# An antibody Fv against a helical face of a DNA-packaging protein

This site on a DNA-packaging protein posed a problem of mixed chemistry. Its helices exposed small aliphatic side chains among acids and amides, so an antibody had to cover a greasy surface without stranding the neighbouring polar groups away from water.

Target sequence: MAVGDEYLASVRHSVRLSSTVHDGELTDLINAARADLVLGGVLEAKANDETDPLIKKAVTTYVKAEFGLDNEDADRLRASYKEQRNGLSLSDSYIAAEGG

Starting Fv: VH: QVQLVQSGAEVKKPGASVKVSCKASGYTFTDYFINWMRQAPGQGLEWMGWILPSIDYATYADKFQGRVTFTLDTSISTAYMELSRLRSDDTAVYYCARLVPSIIRKRIDKWGQGTLVTVSS VL: DVVMTQSPLSLPVTLGQPASISCRSSQSLLFILGLTDLHWYLQKPGQSPQLLIYLASNRYWGVPDRFSGSGSGTDFTLKISRVEAEDVGVYYCMQILGFTHTFGQGTKLEIK

Folding the sequences together gives this model.
Amino acid sequence: MAVGDEYLASVRHSVRLSSTVHDGELTDLINAARADLVLGGVLEAKANDETDPLIKKAVTTYVKAEFGLDNEDADRLRASYKEQRNGLSLSDSYIAAEGG
Amino acid sequence: QVQLVQSGAEVKKPGASVKVSCKASGYTFTDYFINWMRQAPGQGLEWMGWILPSIDYATYADKFQGRVTFTLDTSISTAYMELSRLRSDDTAVYYCARLVPSIIRKRIDKWGQGTLVTVSS
Amino acid sequence: DVVMTQSPLSLPVTLGQPASISCRSSQSLLFILGLTDLHWYLQKPGQSPQLLIYLASNRYWGVPDRFSGSGSGTDFTLKISRVEAEDVGVYYCMQILGFTHTFGQGTKLEIK
Repeated sequence: MAVGDEYLASVRHSVRLSSTVHDGELTDLINAARADLVLGGVLEAKANDETDPLIKKAVTTYVKAEFGLDNEDADRLRASYKEQRNGLSLSDSYIAAEGG
Repeated sequence: QVQLVQSGAEVKKPGASVKVSCKASGYTFTDYFINWMRQAPGQGLEWMGWILPSIDYATYADKFQGRVTFTLDTSISTAYMELSRLRSDDTAVYYCARLVPSIIRKRIDKWGQGTLVTVSS
Repeated sequence: DVVMTQSPLSLPVTLGQPASISCRSSQSLLFILGLTDLHWYLQKPGQSPQLLIYLASNRYWGVPDRFSGSGSGTDFTLKISRVEAEDVGVYYCMQILGFTHTFGQGTKLEIK
């Protein structure tokens, strides 16, 4: 599944990079976040929707938490990501209808 | 009927690689995770990792990181597990299984029949 | 990783008598909406594992109602109200809450 160039650039800038040297790692982290959203019950189509601002915020928060070697904010960002994922999983717009 | 059908038994020498296939039918392949497990003779089940076909993203248990690769051919609804640099303690039955990523029905509900891989020196 | 610990590891049972299997997790398995990400499998001799109970207490389709699951948080129980000959095999608990998934060691149920 390809990550769009504009989406990747937006995530790159969120971790304060202008160089594309780390784009391989950023792509892997974006896809990890998407897979975690799906594992948590978010629809696959929504997790991959690069135009959805709440999905983008959750994905970006995940990447900010996990990117780099010594991220002193990692625990706070991980907690924020989990709250965002759980909020998405509680919203009918982001989940499958589950037996009525 | 949901089915996962795996490739046949394999006999390998230490240092070789093995590639096990898992063909899915009866459901939309790209909507569900495929988990891979193994079971050594007389031992319990051991999780190896999963792949999500819709994203083509895989994660691996630490024990297998660097030796195992999960791949897909979505045109034939098939997942593959390749384990390299085989050792005698990799002798096991290898299983694929489907994970349903639902909130109220989250579960691994369908398993392949298993593939025996024997690694003998 | 979340460690799953089953007891007993060997469970000889008289036909028609109840059986109980315990599973404990090293971390809470609480998922969303009060659901608990703990699942039970039976592996009959020579077969692939089959799902019995998902999300701690929900019987999978076709599973007899003599099987029940309970518990939340870190302590879980599978009960069989009346053991039948077809119940012989190894029972596993499993968690699928996080990126990594883990099984308990297995409980071998035998008719004595």

All structures and effects on binding were computed, not measured. Residues are numbered sequentially along each chain, and the antibody's are marked VH or VL. Each candidate was made from the best design so far, the parent, and compared with it.

## The central helix and its flank

Changing VH Tyr57 to Val was predicted to impair binding severely. In the parent, this CDR-H2 ring lay across target Asn31, Ala32 and Ala35, on the helix at the centre of the site. With valine, the complex could not be modelled reliably, perhaps because a short, branched side chain could not cover that shallow surface.

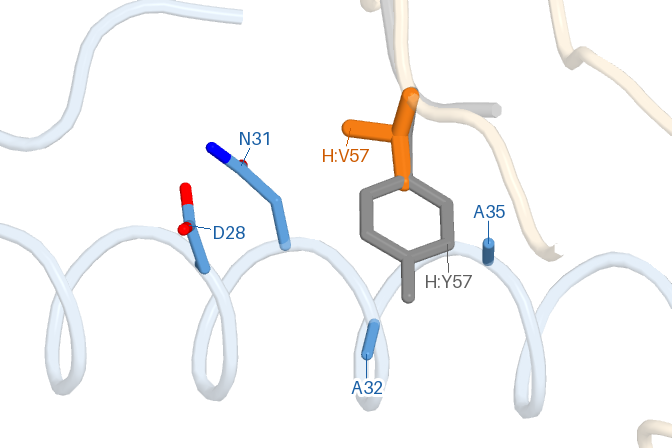
VH Tyr57 to Val, with the old side chain in gray, the new one in orange, and target Asp28, Asn31, Ala32 and Ala35 in blue. Throughout, dashed lines are the polar contacts of just the one model drawn; the description keeps to bonds found in a majority of the models.

With VH Ile103 to Val, predicted affinity rose, and this candidate became the parent. The CDR-H3 valine kept isoleucine's contacts with target Ser89 and Ile95. Elsewhere, VH Arg105 gained a salt bridge to target Glu98, while VH Ile55 left target Ala35. Removing one carbon may have let the loop settle more comfortably while preserving its nonpolar contact.

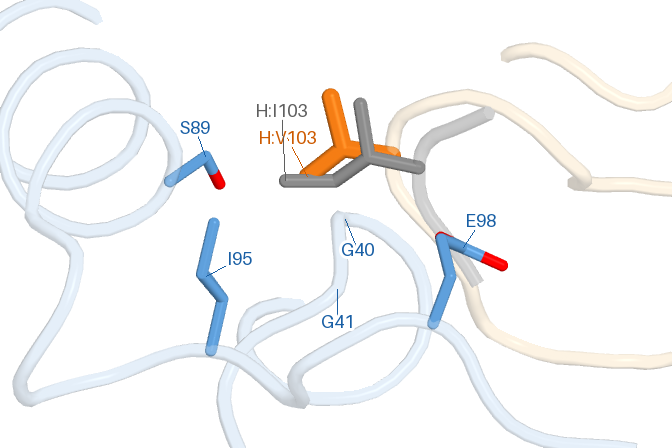
VH Ile103 to Val, near target Ser89, Ile95 and Glu98.

VL Ile32 to Trp made the Fv much less likely to bind, by the model. The CDR-L1 isoleucine had rested on target Asn86, Ser89 and Leu90, and tryptophan gave up Ser89. VL Phe31 also lost target Gly40, VH Val103 lost target Ile95, and the salt bridge broke, suggesting that the bulky indole displaced both loops.

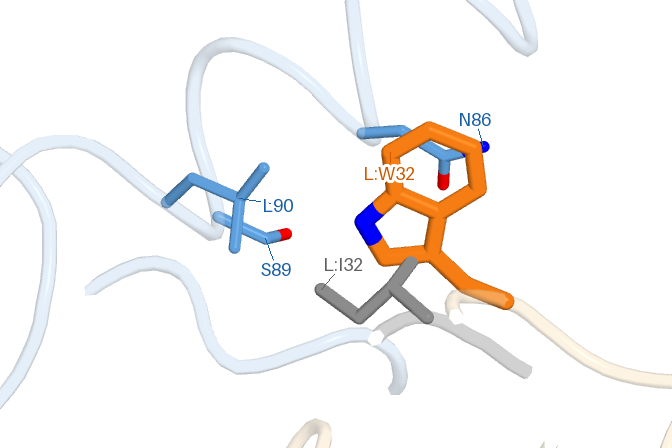
VL Ile32 to Trp, beside target Asn86, Ser89 and Leu90.

## The polar rim

Together, VH Ile55 to Val and VH Arg105 to Tyr were predicted to be harmful. The CDR-H2 valine still met target Asn31 and Arg34. Tyrosine traded the salt bridge for packing against target Glu98 and Gly99, and VH Val103 slipped off target Ile95. The contact changes centred on CDR-H3, although this pair could not separate the substitutions' effects.

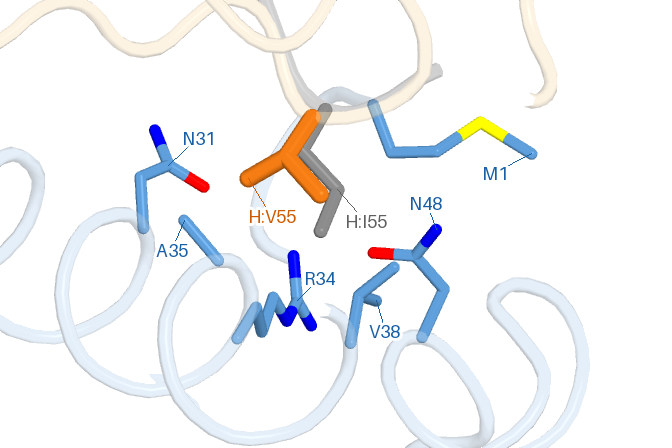
VH Ile55 to Val, among target Asn31, Arg34, Ala35 and Val38.

VH Ser54 to His left predicted affinity about the same, so the parent stayed. Both residues touched target Glu44 from CDR-H2 and hydrogen-bonded to it. There was evidently room for an imidazole, but it only repeated what the hydroxyl had done.

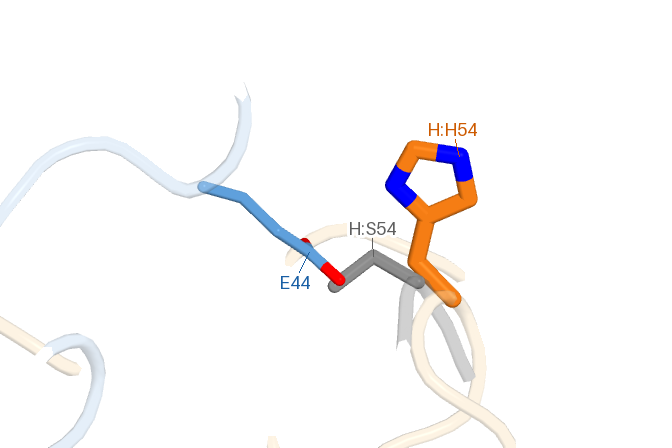
VH Ser54 to His, next to target Glu44.

## Around target Leu39 and Glu44

VL Ile96 to Met was predicted to be harmless, but offered no gain and was not kept. The CDR-L3 isoleucine had only grazed target Leu39, and methionine made no lasting contact. The salt bridge from VH Arg105 to target Glu98 also disappeared, which suggested that it contributed little.

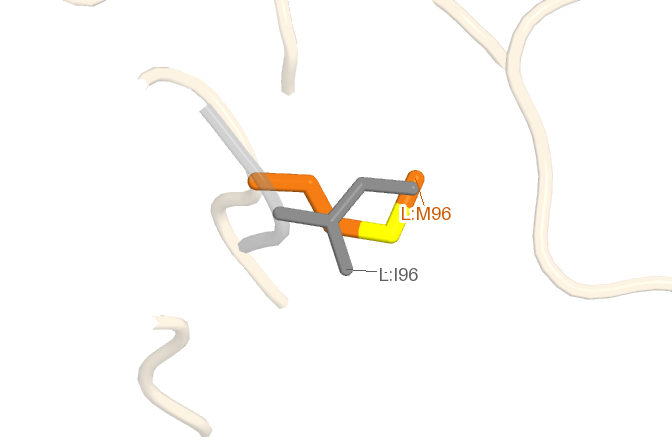
VL Ile96 to Met, with no target residue near enough to be drawn.

When VH Leu99 to Arg was combined with VH Ser102 to Ala, predicted affinity fell sharply. In the parent's CDR-H3, the leucine sat against target Leu39 and the serine just brushed target Gly41. The candidate had no dependable binding geometry. Forcing a charge into a contact between leucines was the likelier cause, though neither substitution was tried alone.

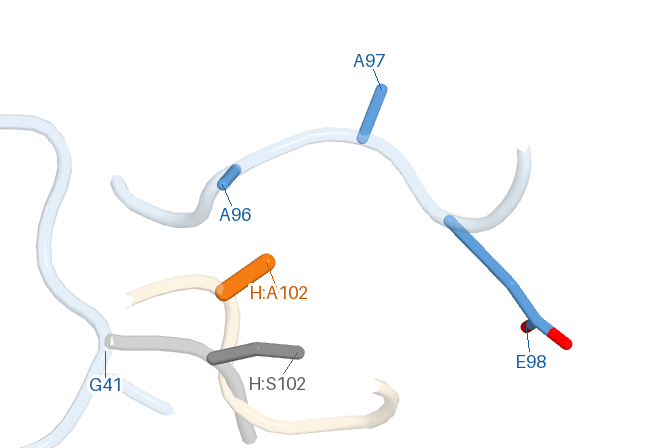
VH Ser102 to Ala, with target Gly41, Ala96, Ala97 and Glu98.

The pairing of VH Thr30 to Arg with VH Ser54 to Lys was predicted to impair binding. The CDR-H1 threonine had been at the limit of contact with target Glu44, and arginine found no stable partner. Lysine replaced serine's hydrogen bond to that glutamate with a salt bridge, while VH Arg105 lost its own to target Glu98. The new ion pair may not have repaid the cost of shedding water, but the contacts left the cause unclear.

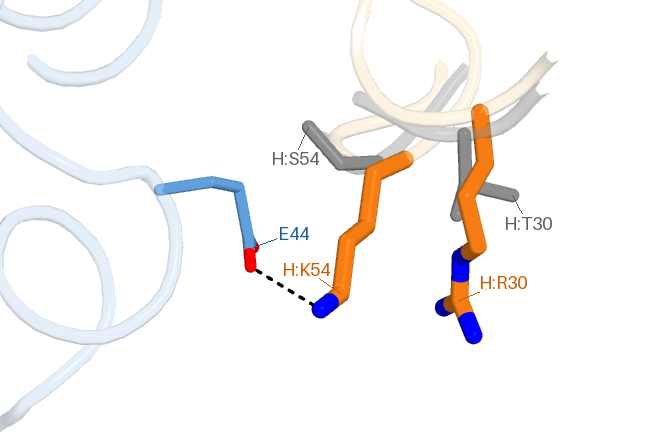
VH Ser54 to Lys and VH Thr30 to Arg, with target Glu44.

## Where VH and VL meet the target

A candidate carrying VH Lys106 to Arg and VL Ile32 to Gly was far less likely to bind, by the model. The CDR-H3 lysine had lain against target Leu39, and the isoleucine against target Asn86, Ser89 and Leu90. No convincing complex emerged afterwards. Glycine removed a packing side chain and may have loosened CDR-L1, but arginine could have shared the blame.

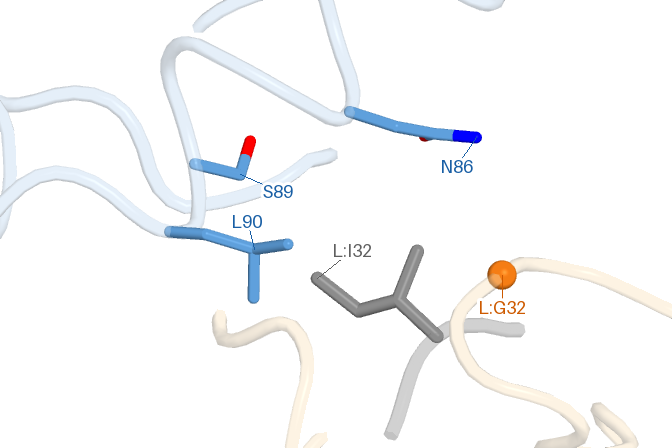
VL Ile32 to Gly, facing target Asn86, Ser89 and Leu90.

With VH Val103 to Ser and VH Arg105 to Tyr, predicted affinity fell. Serine hydrogen-bonded to the backbone of target Ser89, and new main-chain hydrogen bonds tied CDR-H3 to target Leu39 and Gly40. However, serine lost target Ile95, tyrosine met target Glu98 without a charge, and CDR-L1 let go of target Gly40 and Ser89. Hydrogen bonds must compete with water, and these probably did not make up for the lost packing.

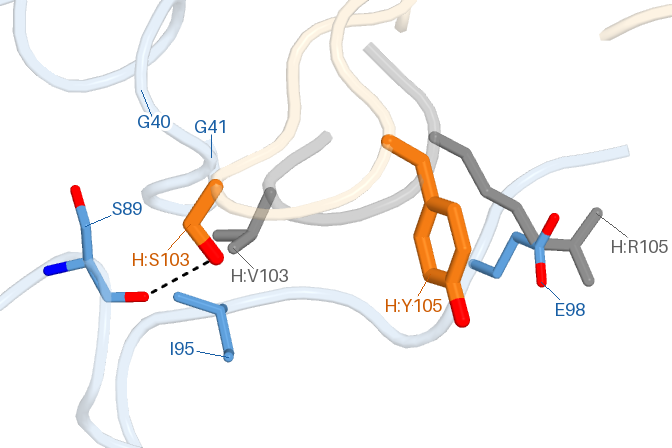
VH Val103 to Ser and VH Arg105 to Tyr, with target Gly40, Ser89, Ile95 and Glu98.

VH Phe33 to Tyr, made alongside VL Leu97 to Thr, was predicted to be very harmful. The CDR-H1 phenylalanine had covered target Val38 and Leu39, while the CDR-L3 leucine only skimmed the latter. The altered Fv could not be placed with any certainty. Both substitutions introduced a hydroxyl near this nonpolar patch, and either might have been costly to bury.

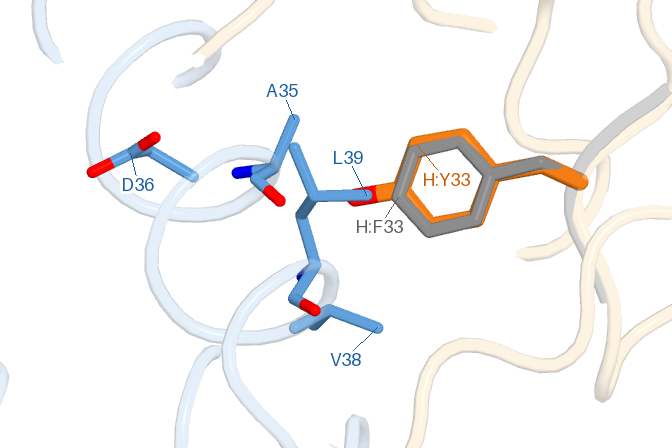
VH Phe33 to Tyr, overlaid on the parent's pose, with target Ala35, Asp36, Val38 and Leu39.

## The VH loops and the edges of the site

VH Ile55 to Val together with VH Ile104 to Arg was predicted to improve binding, and both passed into the new parent. Valine retained target Asn31 and Arg34, and the CDR-H3 arginine lay against target Glu98 as isoleucine had. Exchanging a greasy side chain for a positive one beside an acid plausibly helped. Still, no salt bridge appeared, and the gain could be credited only to the pair.

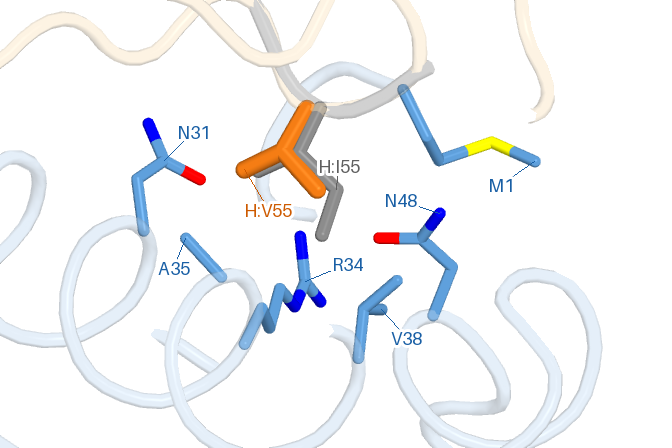
VH Ile55 to Val, shown with target Asn31, Arg34, Ala35 and Val38.

On its own, VH Lys106 to Arg lowered predicted affinity. Lysine's packing against target Leu39 gave way to a hydrogen bond with that residue's backbone, and VH Ser54 lost a main-chain hydrogen bond to target Met1. Since the charge was unchanged, lysine's value probably lay in the fit of its slender aliphatic stem.

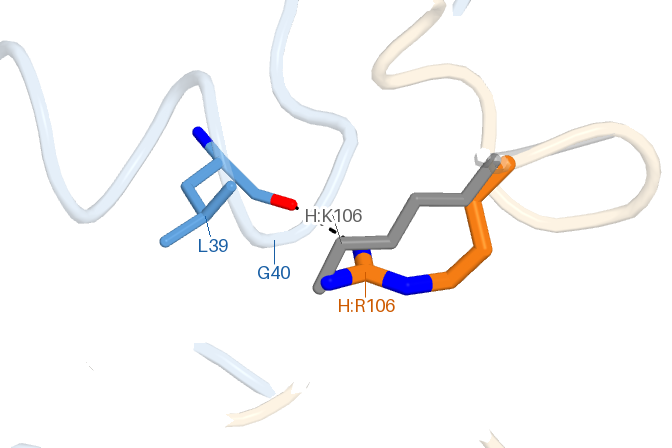
VH Lys106 to Arg, beside target Leu39 and Gly40.

VH Arg105 to Asn made little difference to predicted binding and was not carried forward. In this parent, the arginine was already making only glancing contact with target Ala97, Glu98 and Gly99. Asparagine made no persistent contact, but there was apparently little to lose.

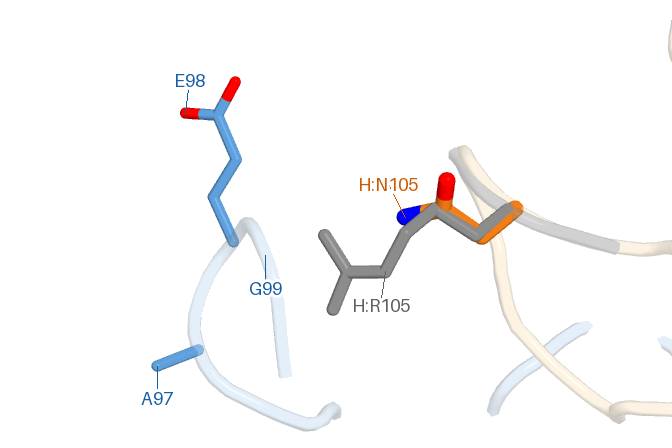
VH Arg105 to Asn, near target Ala97, Glu98 and Gly99.

VH Asp31 to His was predicted to be helpful, and the candidate became the parent. The CDR-H1 aspartate had held a negative charge close to target Glu44, whereas histidine leaned on the glutamate and hydrogen-bonded to it. The substitution probably both relieved a repulsion and added an attraction, unlike histidine at VH position 54, where serine was already a suitable partner.

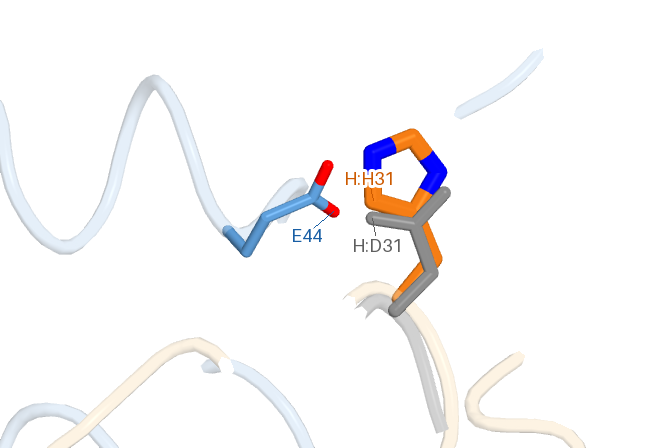
VH Asp31 to His, next to target Glu44.

Returning VH Val103 to Ile made binding less likely, by the model, so valine stayed. Isoleucine kept target Ser89 and Ile95 and also reached target Gly41, but VH Arg104 lost its contact with target Glu98. This agreed with the earlier comparison of these residues, and suggested that the extra bulk shifted the rest of the loop.

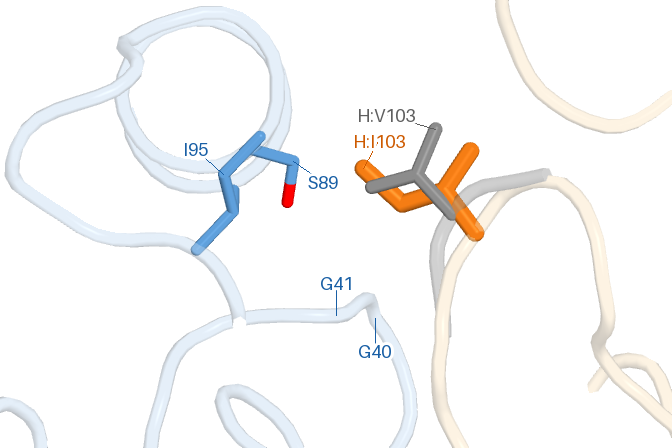
VH Val103 to Ile, among target Gly40, Gly41, Ser89 and Ile95.

## The interface as a whole

The best design carried VH Asp31 to His, VH Ile55 to Val, VH Ile103 to Val and VH Ile104 to Arg, with VL unchanged. It was predicted to bind far better than the starting Fv, and its interface was modelled with confidence.

Final Fv: VH: QVQLVQSGAEVKKPGASVKVSCKASGYTFTHYFINWMRQAPGQGLEWMGWILPSVDYATYADKFQGRVTFTLDTSISTAYMELSRLRSDDTAVYYCARLVPSVRRKRIDKWGQGTLVTVSS VL: DVVMTQSPLSLPVTLGQPASISCRSSQSLLFILGLTDLHWYLQKPGQSPQLLIYLASNRYWGVPDRFSGSGSGTDFTLKISRVEAEDVGVYYCMQILGFTHTFGQGTKLEIK

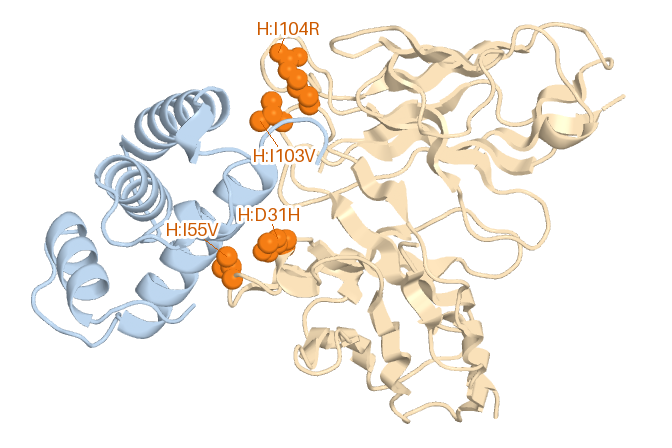
The final complex, with the target in pale blue, the Fv in pale orange and the side chains that differ from the start as orange spheres.

The predictions favored a close, largely nonpolar cover for the central helix: aromatic VH Tyr57 over target Asn31, Ala32 and Ala35, with VH Phe33, VH Leu99 and VH Lys106 around target Leu39. The evidence for VH Phe33 and VH Leu99 came only from paired substitutions. VH Trp50, VH Leu52 and VL Phe99 completed the cover but were never varied.

Near target Ser89, the model preferred modest aliphatic side chains, namely VH Val103 and VL Ile32. Beside target Glu44 it favored hydrogen-bond donors, VH His31 and either serine or histidine at VH position 54. Arginine at VH position 104 possibly suited target Glu98, while VH Arg105 appeared dispensable by the end.

The predictions argued against shrinking VH Tyr57, crowding the flank around target Ser89, bringing new polar groups against target Leu39, and leaving an acid beside target Glu44. Added hydrogen bonds or salt bridges did not reliably raise predicted affinity, particularly when existing contacts were given up to make them.